# Substitutions in a minibinder against a Paenibacillus ERCC4 domain-containing protein

The target is an ERCC4 domain-containing protein from Paenibacillus, possibly represented here by a single domain. Its binding site spans strands and neighbouring loops, where acidic side chains lie alongside aromatic and aliphatic ones. A 70-residue minibinder meets this surface with two helices.

Target sequence: MNLFAVKLEGTRCGLIKSFLEDNYVCAGDPVVGDLETSGREDIRSTLAASGAYQEQELEEALSSLDAFVNVMQDGDYVLIADEEWVYLGDLGDYFYDGREENMKGGTAHRRGVTWLKSLPRSGVNSAVQALLASDKEVTRYSGVLPAARMDLWLADSSAGDGEAVHSPARVDEATIAEALAVLKAALHSPDAERRERAAAAILHYAR

Starting binder sequence: GIREKIRELKAELNFLQKEMAKVEAKMEANAGSDDEALKSELARKKERYREKAQVTAKLIKEALIEYFNQ

Computed backbone of the complex, before any changes:
Amino acid sequence: MNLFAVKLEGTRCGLIKSFLEDNYVCAGDPVVGDLETSGREDIRSTLAASGAYQEQELEEALSSLDAFVNVMQDGDYVLIADEEWVYLGDLGDYFYDGREENMKGGTAHRRGVTWLKSLPRSGVNSAVQALLASDKEVTRYSGVLPAARMDLWLADSSAGDGEAVHSPARVDEATIAEALAVLKAALHSPDAERRERAAAAILHYAR
Amino acid sequence: GIREKIRELKAELNFLQKEMAKVEAKMEANAGSDDEALKSELARKKERYREKAQVTAKLIKEALIEYFNQ
Repeated sequence: MNLFAVKLEGTRCGLIKSFLEDNYVCAGDPVVGDLETSGREDIRSTLAASGAYQEQELEEALSSLDAFVNVMQDGDYVLIADEEWVYLGDLGDYFYDGREENMKGGTAHRRGVTWLKSLPRSGVNSAVQALLASDKEVTRYSGVLPAARMDLWLADSSAGDGEAVHSPARVDEATIAEALAVLKAALHSPDAERRERAAAAILHYAR
Repeated sequence: GIREKIRELKAELNFLQKEMAKVEAKMEANAGSDDEALKSELARKKERYREKAQVTAKLIKEALIEYFNQ
């Protein structure tokens, strides 16, 4: 079971309502047609035959399409985000919707999604923030994932430290965000001891 | 078991989404047509598939929550 982030840039942010209402997500360059039975090298050949790419652009397009079509599996998790919210979904299988509007709009390559939860973007853990900060259109999370309750893990400050020191969900996310804001302000205190304690607390929380 | 139910529901959702995409392609191919009866039939068929897909997605969500909570 894997977790992926699909980056929504430019006008694709306007599509989040459509993704949520119609239970899908899209990724990859729509220049090529249906890829349901295509392996990585088949996709590479199709992209090359289109004539639309230089070498580096082709590798980026291939990385996105291959990840979306072949690396993602039914039952993997996906994250999409706008400026304020992160949305967690359970991935279904790839399908192609090759209407001209979708080809032009970049939405022809799709996966069904069952949306599970939304969280404030400021409240997700540092591993998720790093995943969302990737410059790739489709990014696989490379760290350790929980066996259960991915929805709770997204906000779990202990994610990625490998130590189960504290119980999840003792403090709501609004309270955590307020506490972090106080600590961030303390980093600029004229008192060196206060700066050091605030830095230690933030690093401990981030672990 | 619940895992088999989830697999079956996901297969149904995938089928419905593929069928809806085929109907939408026919709607696009006929957008300039004077055949208003055909255009109405295609629109109704798309909406039926969309409604079924939404129900199926809701059932998947409910089954996933049950599975994760035991």

All structures and binding effects described here are computed, not measured. Each candidate carries substitutions in the binder and is compared with the template, the best design up to that point.

## Lysine 18 to methionine, isoleucine 60 to leucine

Incorporating Met18 and Leu60 is predicted to reduce affinity. In the template, Lys18 on the first helix forms a salt bridge with target Glu36 and rests against target Phe95, while Ile60 on the second touches target Thr114. Methionine keeps a flexible chain but lacks the charge, a plausible cost. The candidate has no reliable pose, so this remains inference.

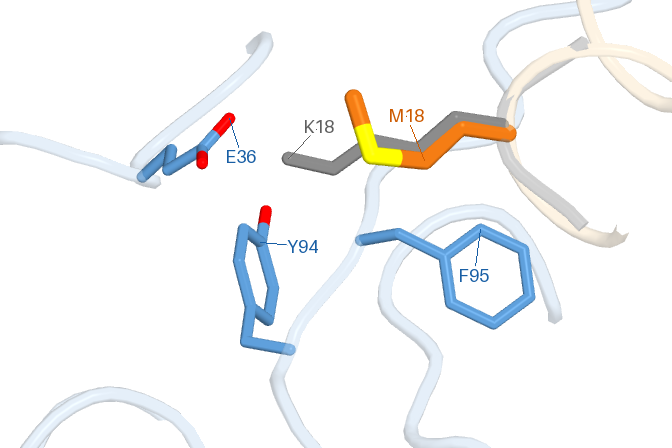
Lysine 18 to methionine, overlaid on the template pose near target Glu36 and Phe95, with the old side chain gray, the new orange and target residues blue. The close-ups each come from a single predicted structure, whose polar contacts are dashed; only those that persist from model to model count as bonds in the text.

## Lysine 18 to histidine, alanine 25 to valine

Here His18 and Val25 are examined, and predicted binding is diminished. No dependable placement emerges. Histidine, shorter than lysine and mostly neutral, probably cannot maintain the bridge to target Glu36. Binder Ala25 only grazes target Arg99, and the part played by valine is unknown.

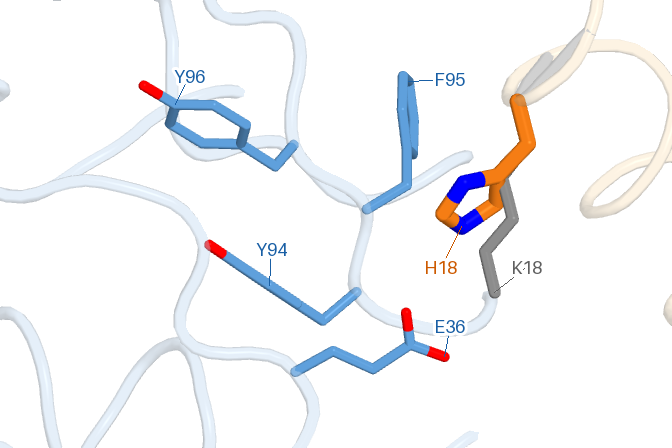
Lysine 18 to histidine, overlaid near target Glu36, Tyr94 and Phe95.

## Glutamine 17 to threonine, alanine 57 to asparagine, lysine 61 to tyrosine

With Thr17, Asn57 and Tyr61 engineered into the binder, the target is expected to find it a looser partner. Binder Gln17 hydrogen-bonds to the backbone of target Asn23 and touches target Phe95, a span threonine may be too short to cover. Binder Ala57 and Lys61 lie against target Asn23 and Leu116, respectively. The new pose is uncertain, and the effects cannot be separated.

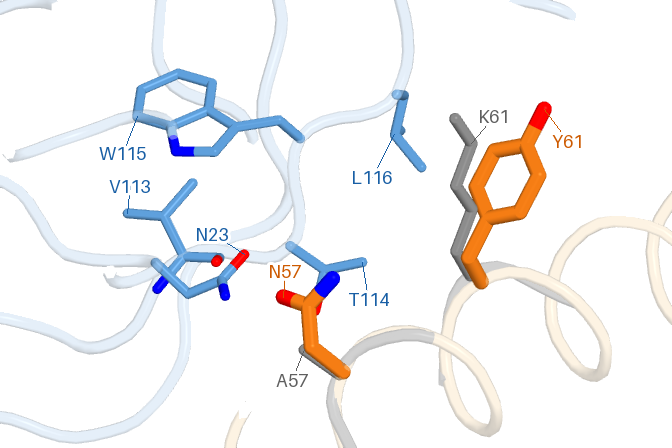
Lysine 61 to tyrosine and alanine 57 to asparagine, overlaid near target Asn23, Thr114 and Leu116.

## Lysine 10 to arginine, alanine 57 to lysine, asparagine 69 to phenylalanine

Engineered into the template, Arg10, Lys57 and Phe69 loosen predicted binding, and the pose becomes unreliable. Binder Lys10 bridges target Asp74 and Asp90; arginine retains the charge but changes its geometry. Lysine at 57 may crowd target Asn23, while the replaced Asn69 has only marginal contact with target Arg149.

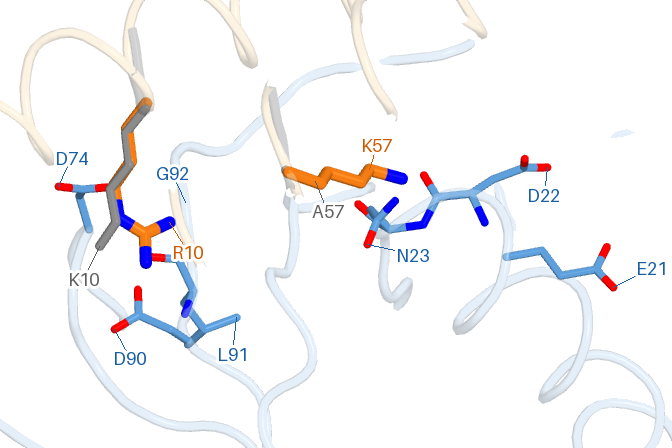
Lysine 10 to arginine and alanine 57 to lysine, overlaid near target Asn23, Asp74 and Asp90.

## Lysine 10 to valine, asparagine 69 to glutamate

Swapped into the template, Val10 and Glu69 impair predicted binding. Valine cannot form the salt bridges to target Asp74 and Asp90. Since binder position 69 is peripheral, this loss is the likelier cause, although no trustworthy pose confirms it.

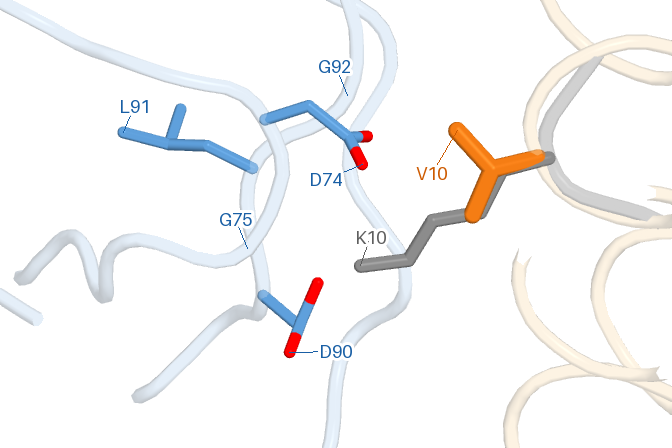
Lysine 10 to valine, overlaid near target Asp74 and Asp90.

## Lysine 10 to isoleucine, glutamate 28 to aspartate, glutamine 54 to valine

Incorporating Ile10, Asp28 and Val54 is expected to reduce affinity, and leaves the placement in doubt. Isoleucine again offers no charge to the target aspartates. Binder Glu28 and Gln54 hydrogen-bond to the backbone at target Glu100 and Glu21, respectively; aspartate has less reach, and valine has no polar group.

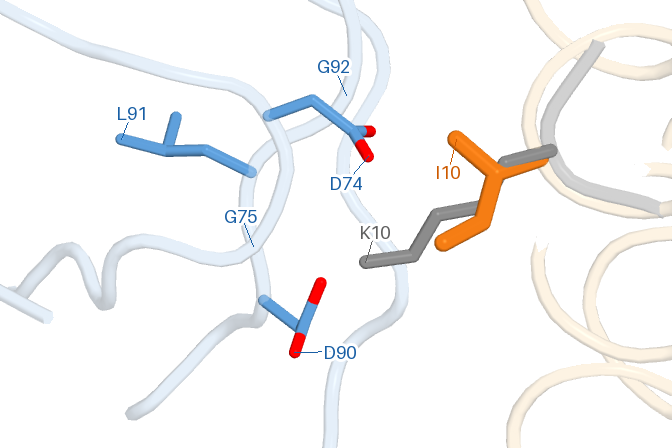
Lysine 10 to isoleucine, overlaid near target Asp74 and Asp90.

## Glutamine 17 to histidine, leucine 64 to methionine

Here His17 and Met64 are examined, and predicted binding is greatly enhanced. His17 keeps the hydrogen bond to the target Asn23 backbone and the contact with Phe95, and now also lies against target Asn23 and Gly112. Met64 retains leucine's contact with target Asp90 and extends to target Leu116. A flat polar ring and a longer, flexible chain appear to fill the interface more fully, though neither is tested alone.

Elsewhere, binder Asn14 gains a hydrogen bond to target Asp93, binder Phe68 settles against target Arg149 and Asp151, and binder Glu28 stops packing against target Glu100. This candidate becomes the template.

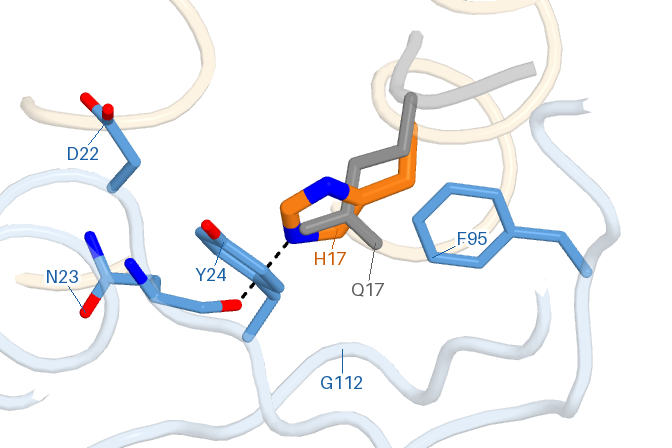
Glutamine 17 to histidine, beside target Asn23, Phe95 and Gly112.

## Lysine 18 to arginine, phenylalanine 68 to arginine

With Arg18 and Arg68, the binder is predicted to be a much looser partner, with no settled pose. Arginine at 18 preserves charge, but its broad tip may fit poorly by target Glu36 and Phe95. At 68, on the second helix, a cation replaces the ring lying against target Arg149 and Asp151. Either change could be responsible.

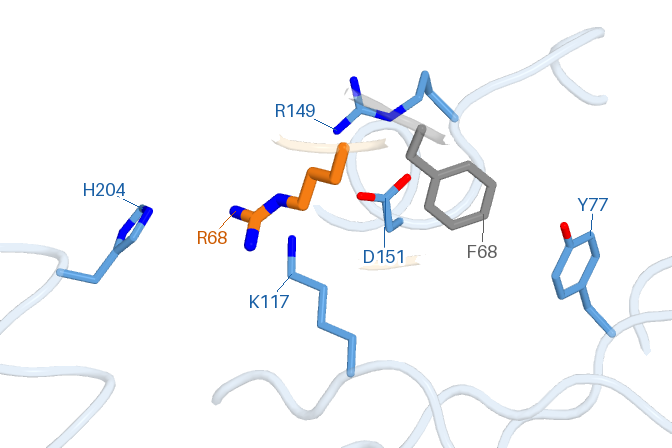
Phenylalanine 68 to arginine, overlaid near target Tyr77, Arg149 and Asp151.

## Glutamate 24 to leucine, alanine 57 to valine, phenylalanine 68 to arginine

Engineered into the template, Leu24, Val57 and Arg68 tighten predicted binding considerably. Leu24 gives up a salt bridge to target Arg99 but still packs against it, and removes a negative charge near target Asp97. Val57 offers target Asn23 a larger nonpolar surface. Arg68 forms a salt bridge with target Asp151 while lying against the like-charged Arg149, and binder Lys61 shifts from target Leu116 to Thr114.

Credit cannot be divided, but Arg68 is evidently compatible with this interface, which casts suspicion on Arg18 in the preceding candidate. All three substitutions pass into the template.

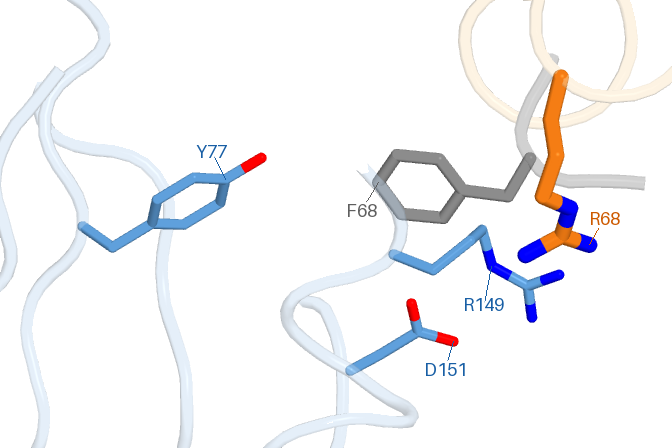
Phenylalanine 68 to arginine, beside target Tyr77, Arg149 and Asp151.

## Alanine 21 to isoleucine, lysine 26 to glutamate

Swapped into the template, Ile21 and Glu26 severely impair predicted binding. Ile21 touches target Phe95 and Asp97, as alanine does, and neither residue at binder position 26 has a stable target contact. Hydrogen bonds disappear between binder Asn14 and target Asp93, and between binder His17 and the target Asn23 backbone. Added negative charge may be unfavorable near an acidic site, but the contacts do not establish a cause.

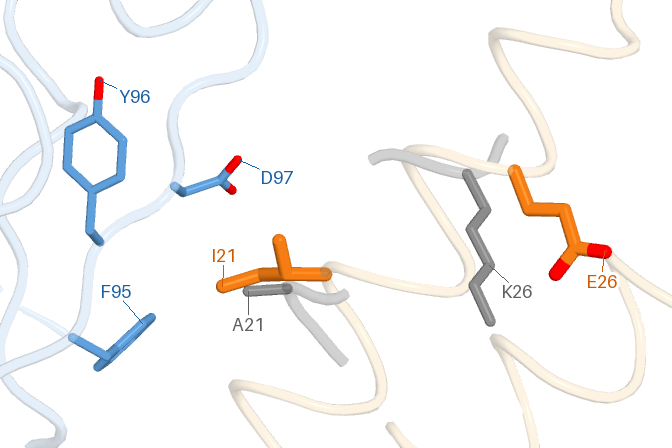
Alanine 21 to isoleucine and lysine 26 to glutamate, with target Phe95, Tyr96 and Asp97.

## Leucine 13 to glutamine, asparagine 14 to serine, alanine 21 to isoleucine

Incorporating Gln13, Ser14 and Ile21 is expected to reduce affinity sharply, and no credible pose results. Binder Asn14 hydrogen-bonds to target Asp74 and to both side chain and backbone of target Asp93, a network that the shorter serine is unlikely to sustain. Binder Leu13 merely brushes target Thr114, and the share of Ile21 is unresolved.

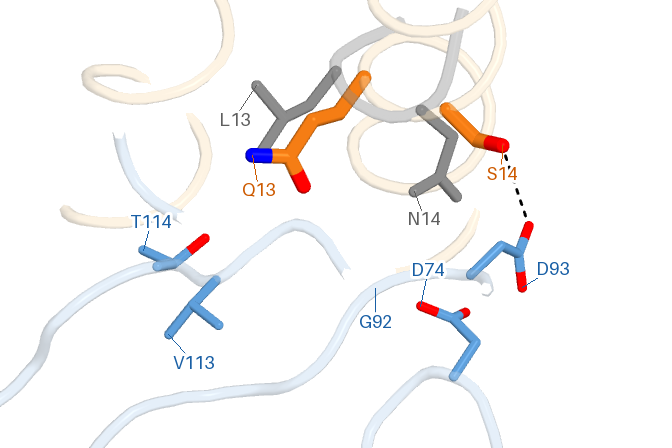
Asparagine 14 to serine and leucine 13 to glutamine, near target Asp74, Asp93 and Thr114.

## Glutamate 28 to aspartate, arginine 50 to glycine, lysine 61 to arginine

Here Asp28, Gly50 and Arg61 are examined, and predicted binding is diminished. Asp28 still touches target Arg99 but loses the hydrogen bond to the target Glu100 backbone. Gly50 forfeits a salt bridge to target Asp22 and may destabilize the second helix. Arg61 exchanges packing on target Thr114 for a hydrogen bond to the target Trp115 backbone, and binder Gln54 gains one to target Asn23, apparently without compensating.

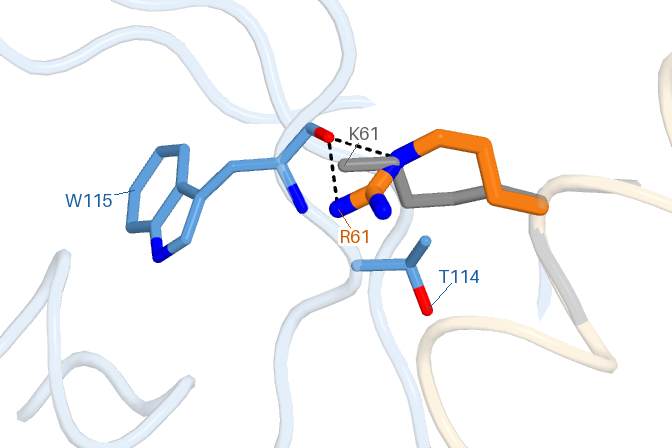
Lysine 61 to arginine near target Thr114 and Trp115, with the template overlaid on the candidate's pose.

## Leucine 13 to glutamine, glutamate 62 to tyrosine

With Gln13 and Tyr62, the binder is predicted to be an essentially unchanged partner. Gln13 only skims target Asn23 and Gly112 to Thr114, and binder position 62 makes no lasting contact either way. The template is retained. This tolerance suggests that Gln13 is not behind the earlier decline with Ser14 and Ile21.

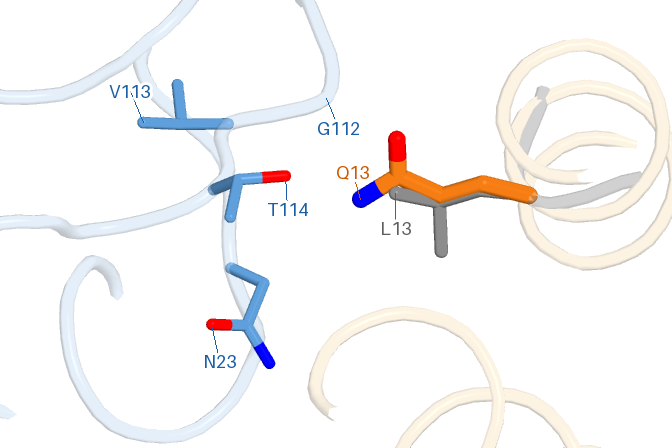
Leucine 13 to glutamine near target Asn23, Gly112 and Thr114, with the template overlaid on the candidate's pose.

## Lysine 10 to glutamate, asparagine 14 to histidine, lysine 18 to tyrosine

Engineered into the template, Glu10, His14 and Tyr18 loosen predicted binding drastically. The pose is undetermined, but all three alter polar contacts along the first helix. Glu10 would face the like charges of target Asp74 and Asp90, His14 may disrupt bonding to target Asp93, and Tyr18 cannot form a salt bridge with target Glu36.

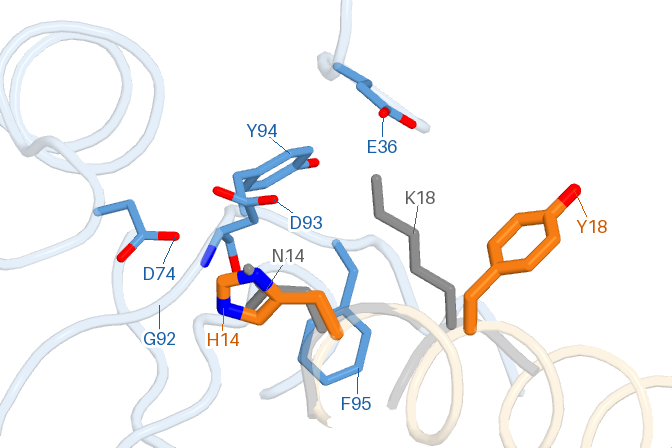
Asparagine 14 to histidine and lysine 18 to tyrosine, overlaid near target Glu36, Asp93 and Phe95.

## Alanine 21 to isoleucine, arginine 50 to asparagine

Swapped into the template, Ile21 and Asn50 boost predicted binding. Ile21 again lies against target Phe95 and Asp97, while Asn50 keeps only a faint contact with target Asp22, so that salt bridge appears dispensable. Binder Arg7 gains salt bridges to target Asp74 and Asp93, and binder Lys10 gains a hydrogen bond to the target Leu91 backbone.

The same hydrogen bonds of binder Asn14 and His17 are lost as with Ile21 and Glu26. Neither that loss nor isoleucine alone therefore accounts for the earlier decline, and the accompanying substitution seems to matter. This candidate becomes the template.

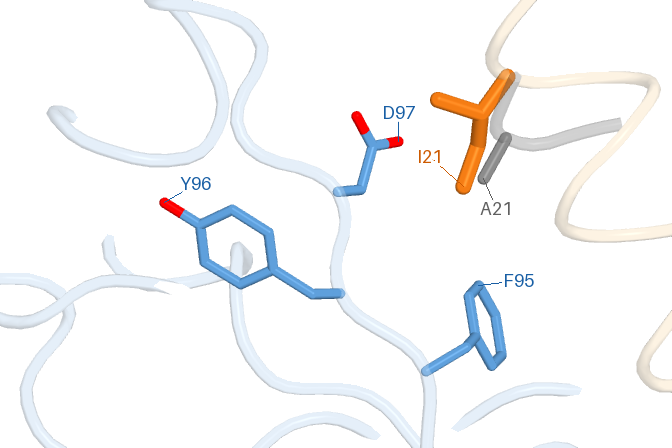
Alanine 21 to isoleucine, beside target Phe95, Tyr96 and Asp97.

## Arginine 7 to glutamate, leucine 24 to isoleucine, lysine 61 to leucine

Incorporating Glu7, Ile24 and Leu61 is expected to reduce affinity greatly, with no dependable pose. Charge reversal at 7 would turn attraction to target Asp74 and Asp93 into repulsion. Leucine cannot reproduce the hydrogen bond that binder Lys61 now makes to the target Trp115 backbone, and Ile24 may sit differently against target Arg99.

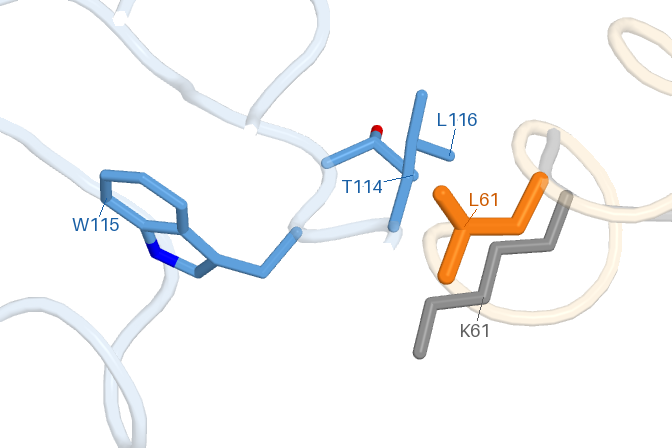
Lysine 61 to leucine, overlaid near target Thr114, Trp115 and Leu116.

## Histidine 17 to leucine, glutamine 54 to alanine

Here Leu17 and Ala54 are examined, and predicted binding is greatly diminished. In the template, binder His17 hydrogen-bonds to the target Asp22 backbone, and binder Gln54 to target Asn23 and the Glu21 backbone. Two nonpolar replacements would leave this part of the target without those partners, though the pose is too uncertain to show it.

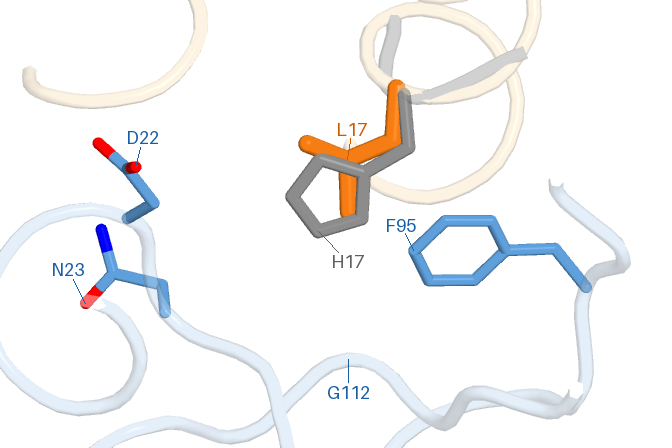
Histidine 17 to leucine, overlaid near target Asp22, Asn23 and Phe95.

## What the target asks of a binder

The best design overall carries His17, Ile21, Leu24, Asn50, Val57, Met64 and Arg68. It is predicted to bind far better than the starting design, with a confidently modelled interface.

Final binder sequence: GIREKIRELKAELNFLHKEMIKVLAKMEANAGSDDEALKSELARKKERYNEKAQVTVKLIKEAMIEYRNQ

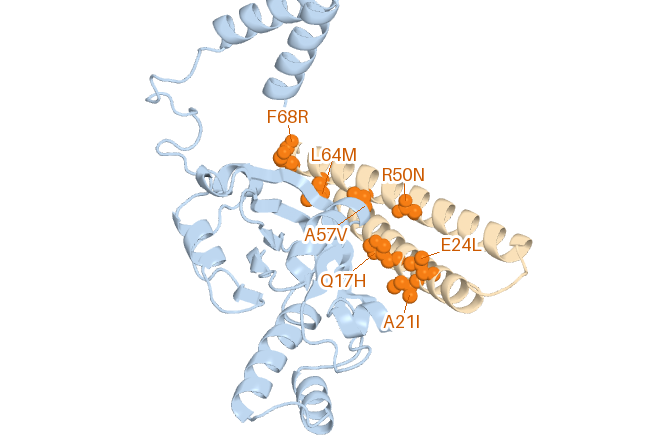
The final complex, with the target pale blue, the binder pale orange and side chains that differ from the start as orange spheres.

On the first helix, the predictions favor positive charge facing the target's acids: binder Arg7 toward Asp74 and Asp93, Lys10 toward Asp74 and Asp90, and Lys18 toward Glu36. They also favor hydrogen-bonding side chains facing exposed target backbone: binder Asn14 at Tyr94, His17 at Asp22, Gln54 at Glu21 and Lys61 at Trp115.

Moderately sized nonpolar residues supply the packing, with binder Ile21 against target Phe95, Leu24 against Arg99, Val57 and Ile60 against Thr114, and Met64 against Leu116. At the margins, binder Glu28 pairs with target Arg99, and Arg68 is accommodated beside target Arg149.

Because the substitutions come in groups, individual preferences remain inferences. The predictions disfavor acidic residues at binder positions 7 and 10, replacement of Lys10 or Lys18 even by arginine, and shortening or removal of the polar side chains at 14, 17 and 54.